# Minibinder design against DndE

The target was the bacterial DNA sulfur modification protein DndE.

Target sequence: MRLRATPQSRRATSGSKWSSLMLPKRLRISKGATDNLKMLKGRTGLTPNLICRMALLLSLEDGPKGGLRNVEDLGSEFNSPTLFGEFAFLFESLIRQVHGELDTRQCAAVIVSHIDDGLERLRKSRSLSDLVQHSGLLSSVE

Starting binder sequence: MSKEFEGKSEEEQIYEFMLDRAFSAFRYAVVSKGEISEEEFEEKKERYREKARSKGTSDLVKVFEEFLEEIR

All structures and binding effects here were computed, not measured.

## The rim of the interface

With lysine in place of the binder's Glu69, the design was predicted to rank alongside the starting binder, the first incumbent. Neither side chain on helix 3 made steady target contact, so the reversed charge had no evident partner. The incumbent stayed.

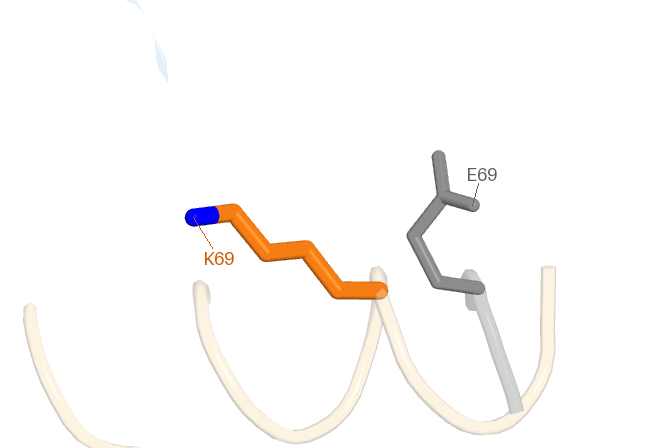
Lysine in place of Glu69, with the old side chain gray and the new one orange; target residues, blue in the close-ups, are too distant to appear here. The close-ups each come from a single predicted structure, whose polar contacts are dashed; a bond that most other predictions lack is treated as absent in the text.

With the incumbent as the baseline, aspartate in place of Glu10 left predicted affinity about level, and was not kept. The shorter acid on helix 1 still lay against the target's Leu128, though the pose shifted and the binder's Phe26 reached target Leu90.

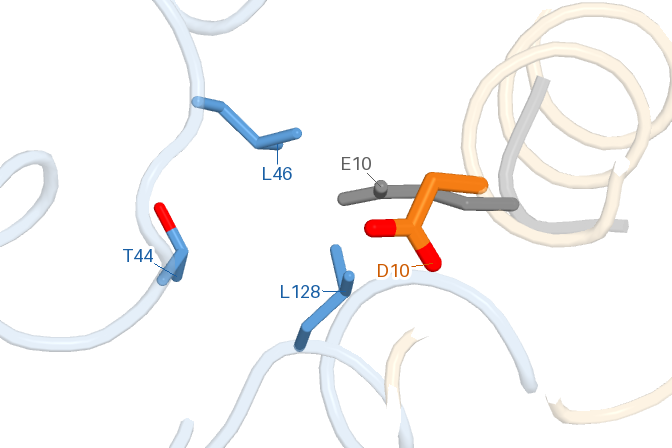
Aspartate in place of Glu10, with target Thr44, Leu46 and Leu128.

According to the prediction, phenylalanine in place of Val61 made the binder no better or worse at holding the target. Both side chains met the target's Phe89 from helix 3, and the larger ring found no new partner. Valine stayed.

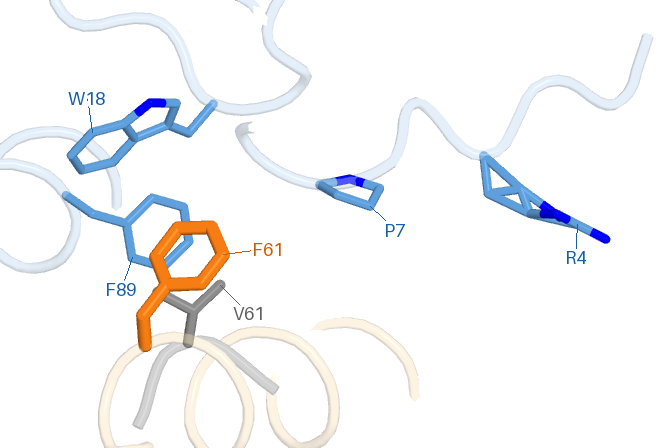
Phenylalanine in place of Val61, with target Arg4, Pro7, Trp18 and Phe89.

The next step put leucine in place of Phe5, lysine in place of Glu69 and leucine in place of Arg72, and predicted binding improved greatly. Loop position 5 gave up the target's Val132, Lys69 stayed clear, and Leu72 settled against target Gln97, which arginine had not held. In the shifted pose, the binder's Tyr15 hydrogen-bonded to Glu86, Met18 reached Met54 and Asp20 met Leu137, while Leu60 left Phe87 and Val61 left Phe89. Lys69 alone had been neutral, which suggested a role for the leucines, though neither was isolated. This became the incumbent.

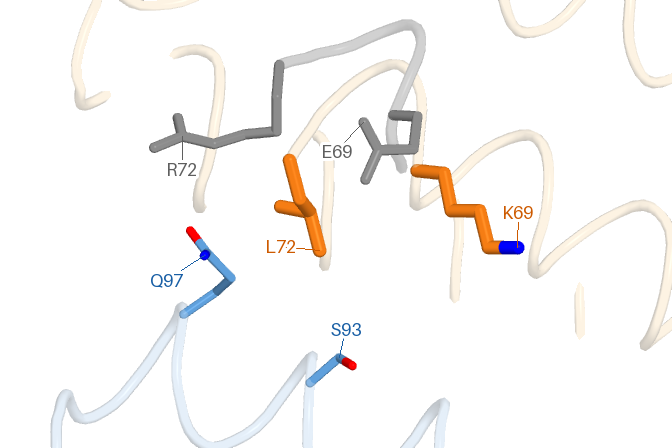
Leucine in place of Arg72 and lysine in place of Glu69, the old binder laid onto the new pose, with target Ser93 and Gln97.

## Helix 1 and its surroundings

With lysine in place of Glu4 and leucine in place of Ile14, the binder likely ranked far below the incumbent. Position 4 remained free of the target. Leu14 added target Leu50 to isoleucine's partners, Leu46 and Met54, but the pose moved, parting the binder's Met18 from Met54, Asp20 from Leu137 and Val61 from Phe87. Local packing may have come at the expense of the wider fit.

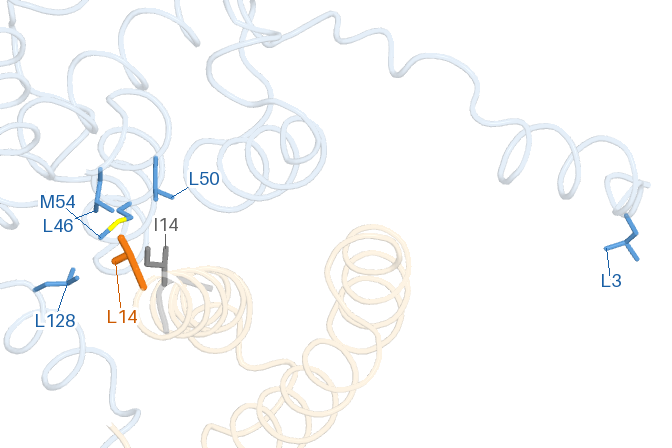
Leucine in place of Ile14, with target Leu3, Leu46, Leu50, Met54 and Leu128.

Aspartate in place of Glu4 and asparagine in place of Ser24 lowered predicted affinity from the incumbent's baseline. Asp4 had no steady partner, and Asn24 preserved serine's hydrogen bond to the target's Glu61. The binder shifted, regaining earlier helix 3 contacts, but its Tyr15 lost Glu86 and Phe87, and its Phe17 lost Leu131. Those aromatic contacts may have been worth more.

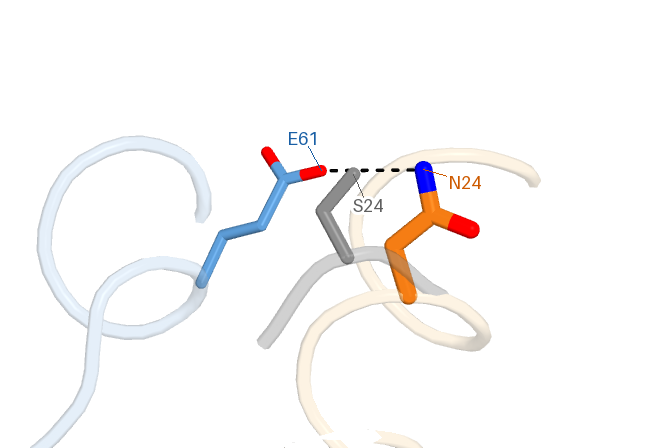
Asparagine in place of Ser24, with target Glu61.

According to the prediction, aspartate in place of Glu11 and valine in place of Ile14 made the binder worse at holding the target. Position 11 stayed unengaged, and the smaller Val14 still touched target Leu46 and Met54. The cost perhaps lay in the altered pose, which separated the binder's Tyr15 from Glu86, Asp20 from Leu137 and Phe26 from Leu90.

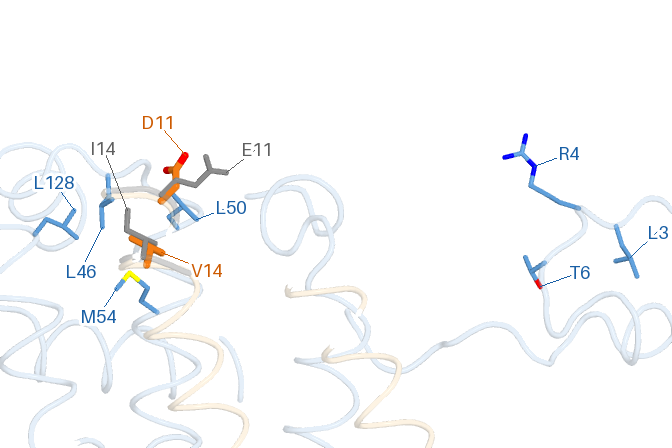
Valine in place of Ile14 and aspartate in place of Glu11, with target residues including Leu46, Leu50 and Met54.

After tyrosine went in place of Arg53, computed binding was reduced. Neither residue on helix 2 held the target, yet the binder's Phe17 lost Leu131 and Phe26 lost Leu90. The effect was presumably indirect.

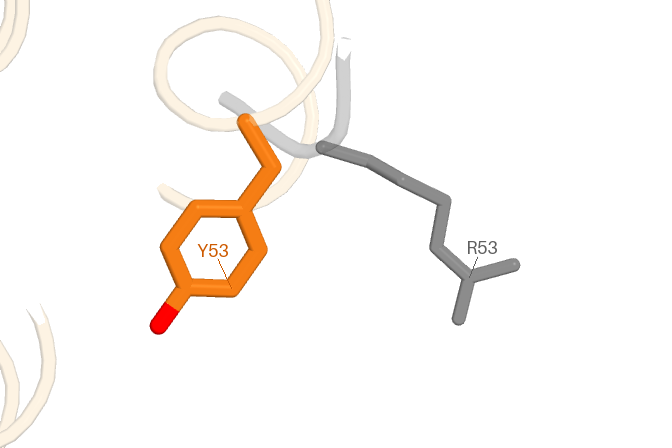
Tyrosine in place of Arg53, with no target residue close enough to draw.

With glutamate in place of Gln13 and threonine in place of Asp20, the binder was expected to rank below the incumbent. Glu13 rested on target Val132 and His134, where glutamine had only grazed Val132. Asp20 had touched Leu137 and hydrogen-bonded to the target backbone at Gly136 and Leu137, and threonine did neither. A carboxylate suits backbone NH groups, so its removal was a plausible cause.

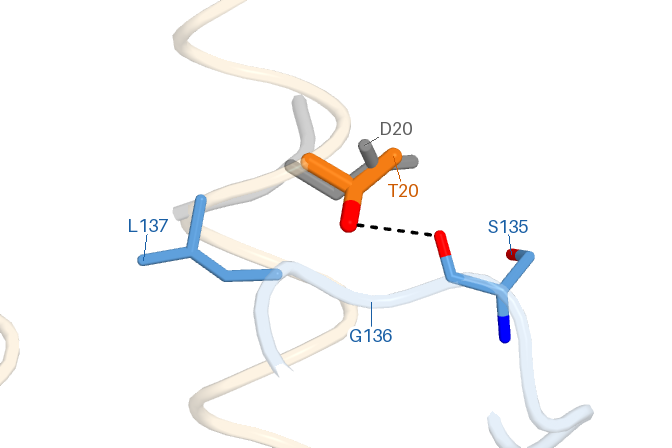
Threonine in place of Asp20, with target Ser135, Gly136 and Leu137.

## Helix 3 and the patch around target Phe89

Against the incumbent, tyrosine in place of Lys45 and lysine in place of Val61 lowered predicted affinity. Position 45 on helix 2 lost a faint touch on target Leu137. Lys61 kept target Glu86 but lost Phe87, and the binder's Tyr15 and Phe26 slipped from Glu86 and Leu90. Even beside an acid, a charged side chain may have suited this spot less than a nonpolar one.

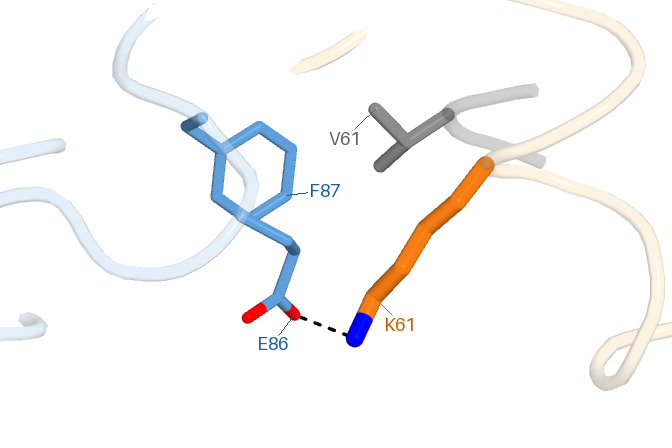
Lysine in place of Val61, with target Glu86 and Phe87.

According to the prediction, aspartate in place of Glu65 and isoleucine in place of Leu68 made the binder better at holding the target. Both positions stayed on target Phe89, and Ile68 also reached Leu90. The pose shifted, bringing the binder's Lys69 onto Phe89 and taking Tyr28 off Gly63. Fuller cover of this hydrophobic patch probably helped, and both replacements entered the new incumbent.

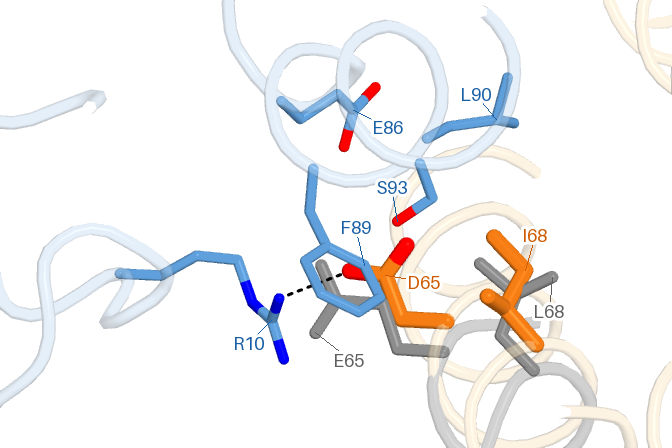
Isoleucine in place of Leu68 and aspartate in place of Glu65, with target residues including Phe89 and Leu90.

With arginine in place of Glu46, lysine in place of Arg47 and valine in place of Ile68, predicted binding fell sharply. The helix 2 positions had no steady target contact before or after. Val68, a carbon shorter, kept target Phe89 but lost Leu90. This fitted a need for isoleucine's reach, although the helix 2 changes could have contributed.

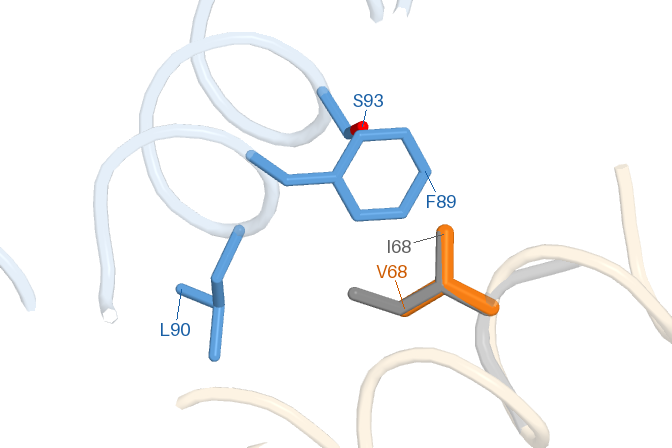
Valine in place of Ile68, with target Phe89, Leu90 and Ser93.

## Along helix 1, from target Leu46 to Gln97

With threonine in place of Ile14, leucine in place of Glu16 and tryptophan in place of Arg49, the binder likely ranked far below the incumbent. Positions 16 and 49 stayed off the target. Thr14 traded target Leu46 for Leu50 and Met54, bringing a hydroxyl to a greasy surface, a possible penalty. The binder's Val30 and Glu35 gained contact with Gln97, but Lys33 lost its hydrogen bond there and Ala22 left Leu90.

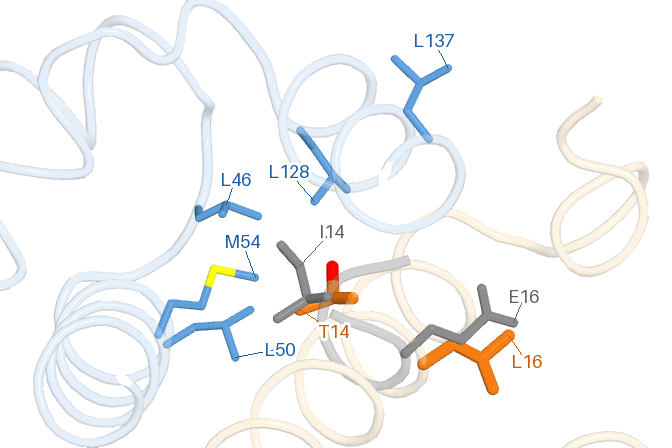
Threonine in place of Ile14 and leucine in place of Glu16, with target residues including Leu46, Leu50 and Met54.

Leucine in place of Val30 raised predicted affinity above the incumbent's. Valine had only brushed the target's Gln97, whereas the longer leucine lay against it. This packing apparently outweighed the loss of a hydrogen bond from the binder's Lys33 to Gln97. Leu30 was carried forward.

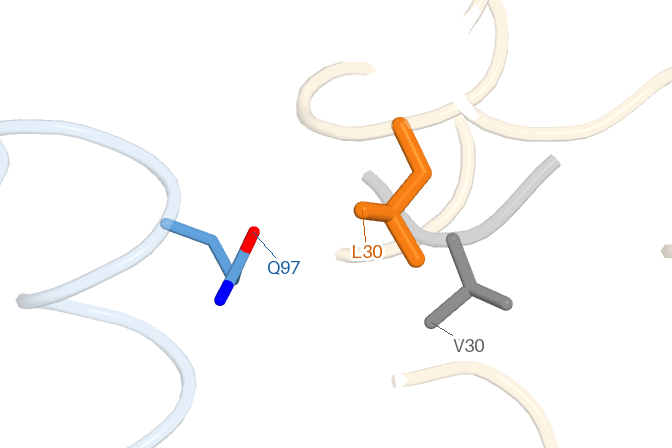
Leucine in place of Val30, with target Gln97.

According to the prediction, proline in place of Glu10 and alanine in place of Asp59 weakened the binder's hold. Position 10 lost a marginal contact with target Leu46, and position 59 on helix 3 had none either way. The binder's Met18 left Leu50 and Phe26 left Leu90, perhaps through changes in helix geometry.

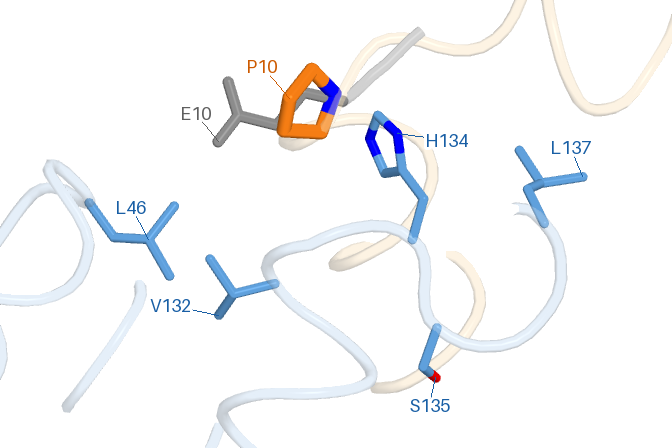
Proline in place of Glu10, with target residues including Leu46, Val132 and His134.

After leucine in place of Glu4, leucine in place of Ala29 and glutamate in place of Asp65, modelled binding was greatly reduced. Leu4 made no steady contact, and Glu65 stayed on target Phe89. Leu29 added Val98 to alanine's partner Gln97, but the binder's Met18 lost Leu50, Arg21 lost Leu57 and Phe26 lost Leu90. The added bulk may have pushed helix 1 out of position.

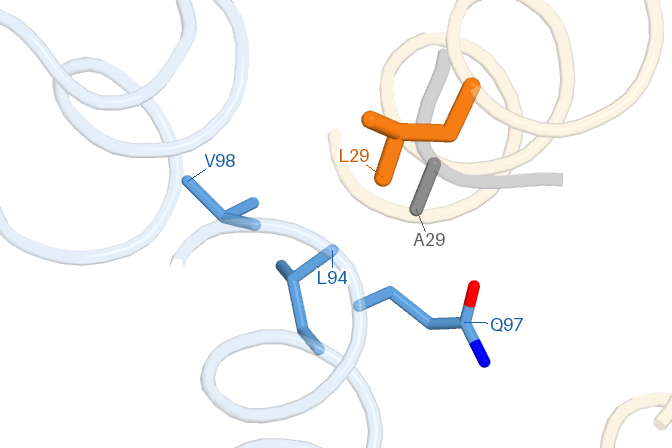
Leucine in place of Ala29, with target Leu94, Gln97 and Val98.

With glutamine in place of Tyr28, the binder likely ranked level with the incumbent, which was retained. The ring had rested on target Gly63, while glutamine only skimmed Glu61. That loop contact seemed dispensable.

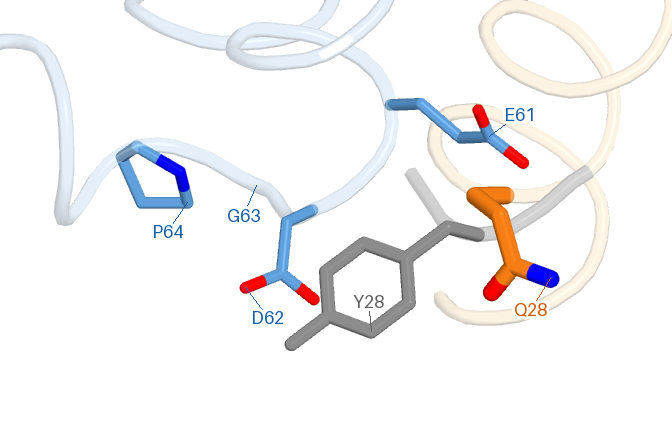
Glutamine in place of Tyr28, with target Glu61, Asp62, Gly63 and Pro64.

Relative to the incumbent, alanine in place of Ser24 and aspartate in place of Glu70 lowered predicted affinity. Position 70 remained unengaged. Ala24 still touched target Glu61 but had no hydroxyl to bond with it, and the binder's Met18 and Phe26 lost Leu50 and Leu90. Since the asparagine design had kept that bond and also fallen, the site may have favored a donor that was also small.

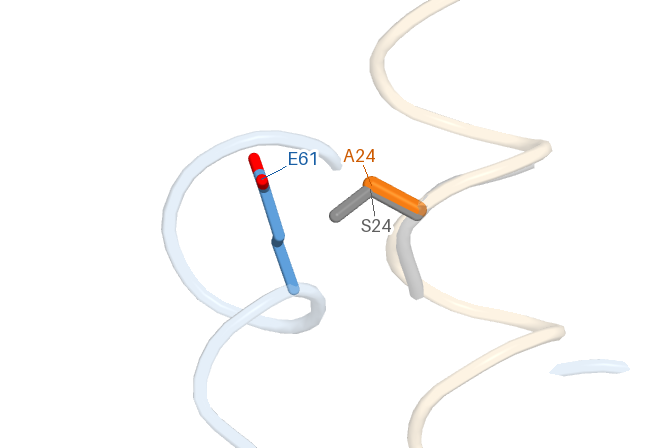
Alanine in place of Ser24, with target Glu61.

## What the target wants from a binder

The best design carried Leu5, Leu30, Asp65, Ile68, Lys69 and Leu72. It was predicted to bind far better than the start, with a confidently modelled interface.

Final binder sequence: MSKELEGKSEEEQIYEFMLDRAFSAFRYALVSKGEISEEEFEEKKERYREKARSKGTSDLVKVFDEFIKEIL

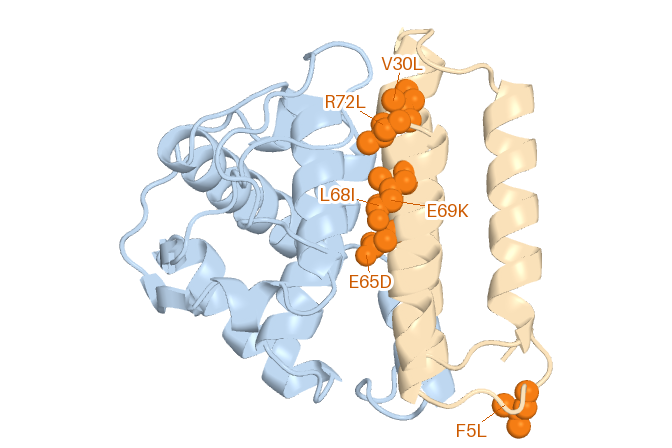
The final complex, with the target pale blue, the binder pale orange and side chains that differ from the start as orange spheres.

The predictions favored a nonpolar face on helix 1, with the binder's Ile14, Phe17 and Met18 around target Leu50 and Met54, and Ala22, Ala25 and Phe26 around Leu90 and Leu94. Polar anchors accompanied it: the binder's Tyr15 hydrogen-bonded to Glu86, while Arg21 formed a salt bridge and Ser24 a hydrogen bond with Glu61.

On helix 3, they favored nonpolar Val61 against target Phe87, Phe64 and Ile68 against Leu90, and Asp65, Ile68 and Lys69 around Phe89. Target Gln97 suited leucines at binder positions 30 and 72 beside a small Ala29, and the final model also showed Lys33 bonded to its backbone.

The predictions argued against tyrosine at binder position 53. Less certainly, because these came with other replacements, they disfavored changing Ile14, Asp20 or Ser24, enlarging Ala29, charging position 61 or shortening Ile68. A new contact was seldom favored when helix 1 lost packing elsewhere.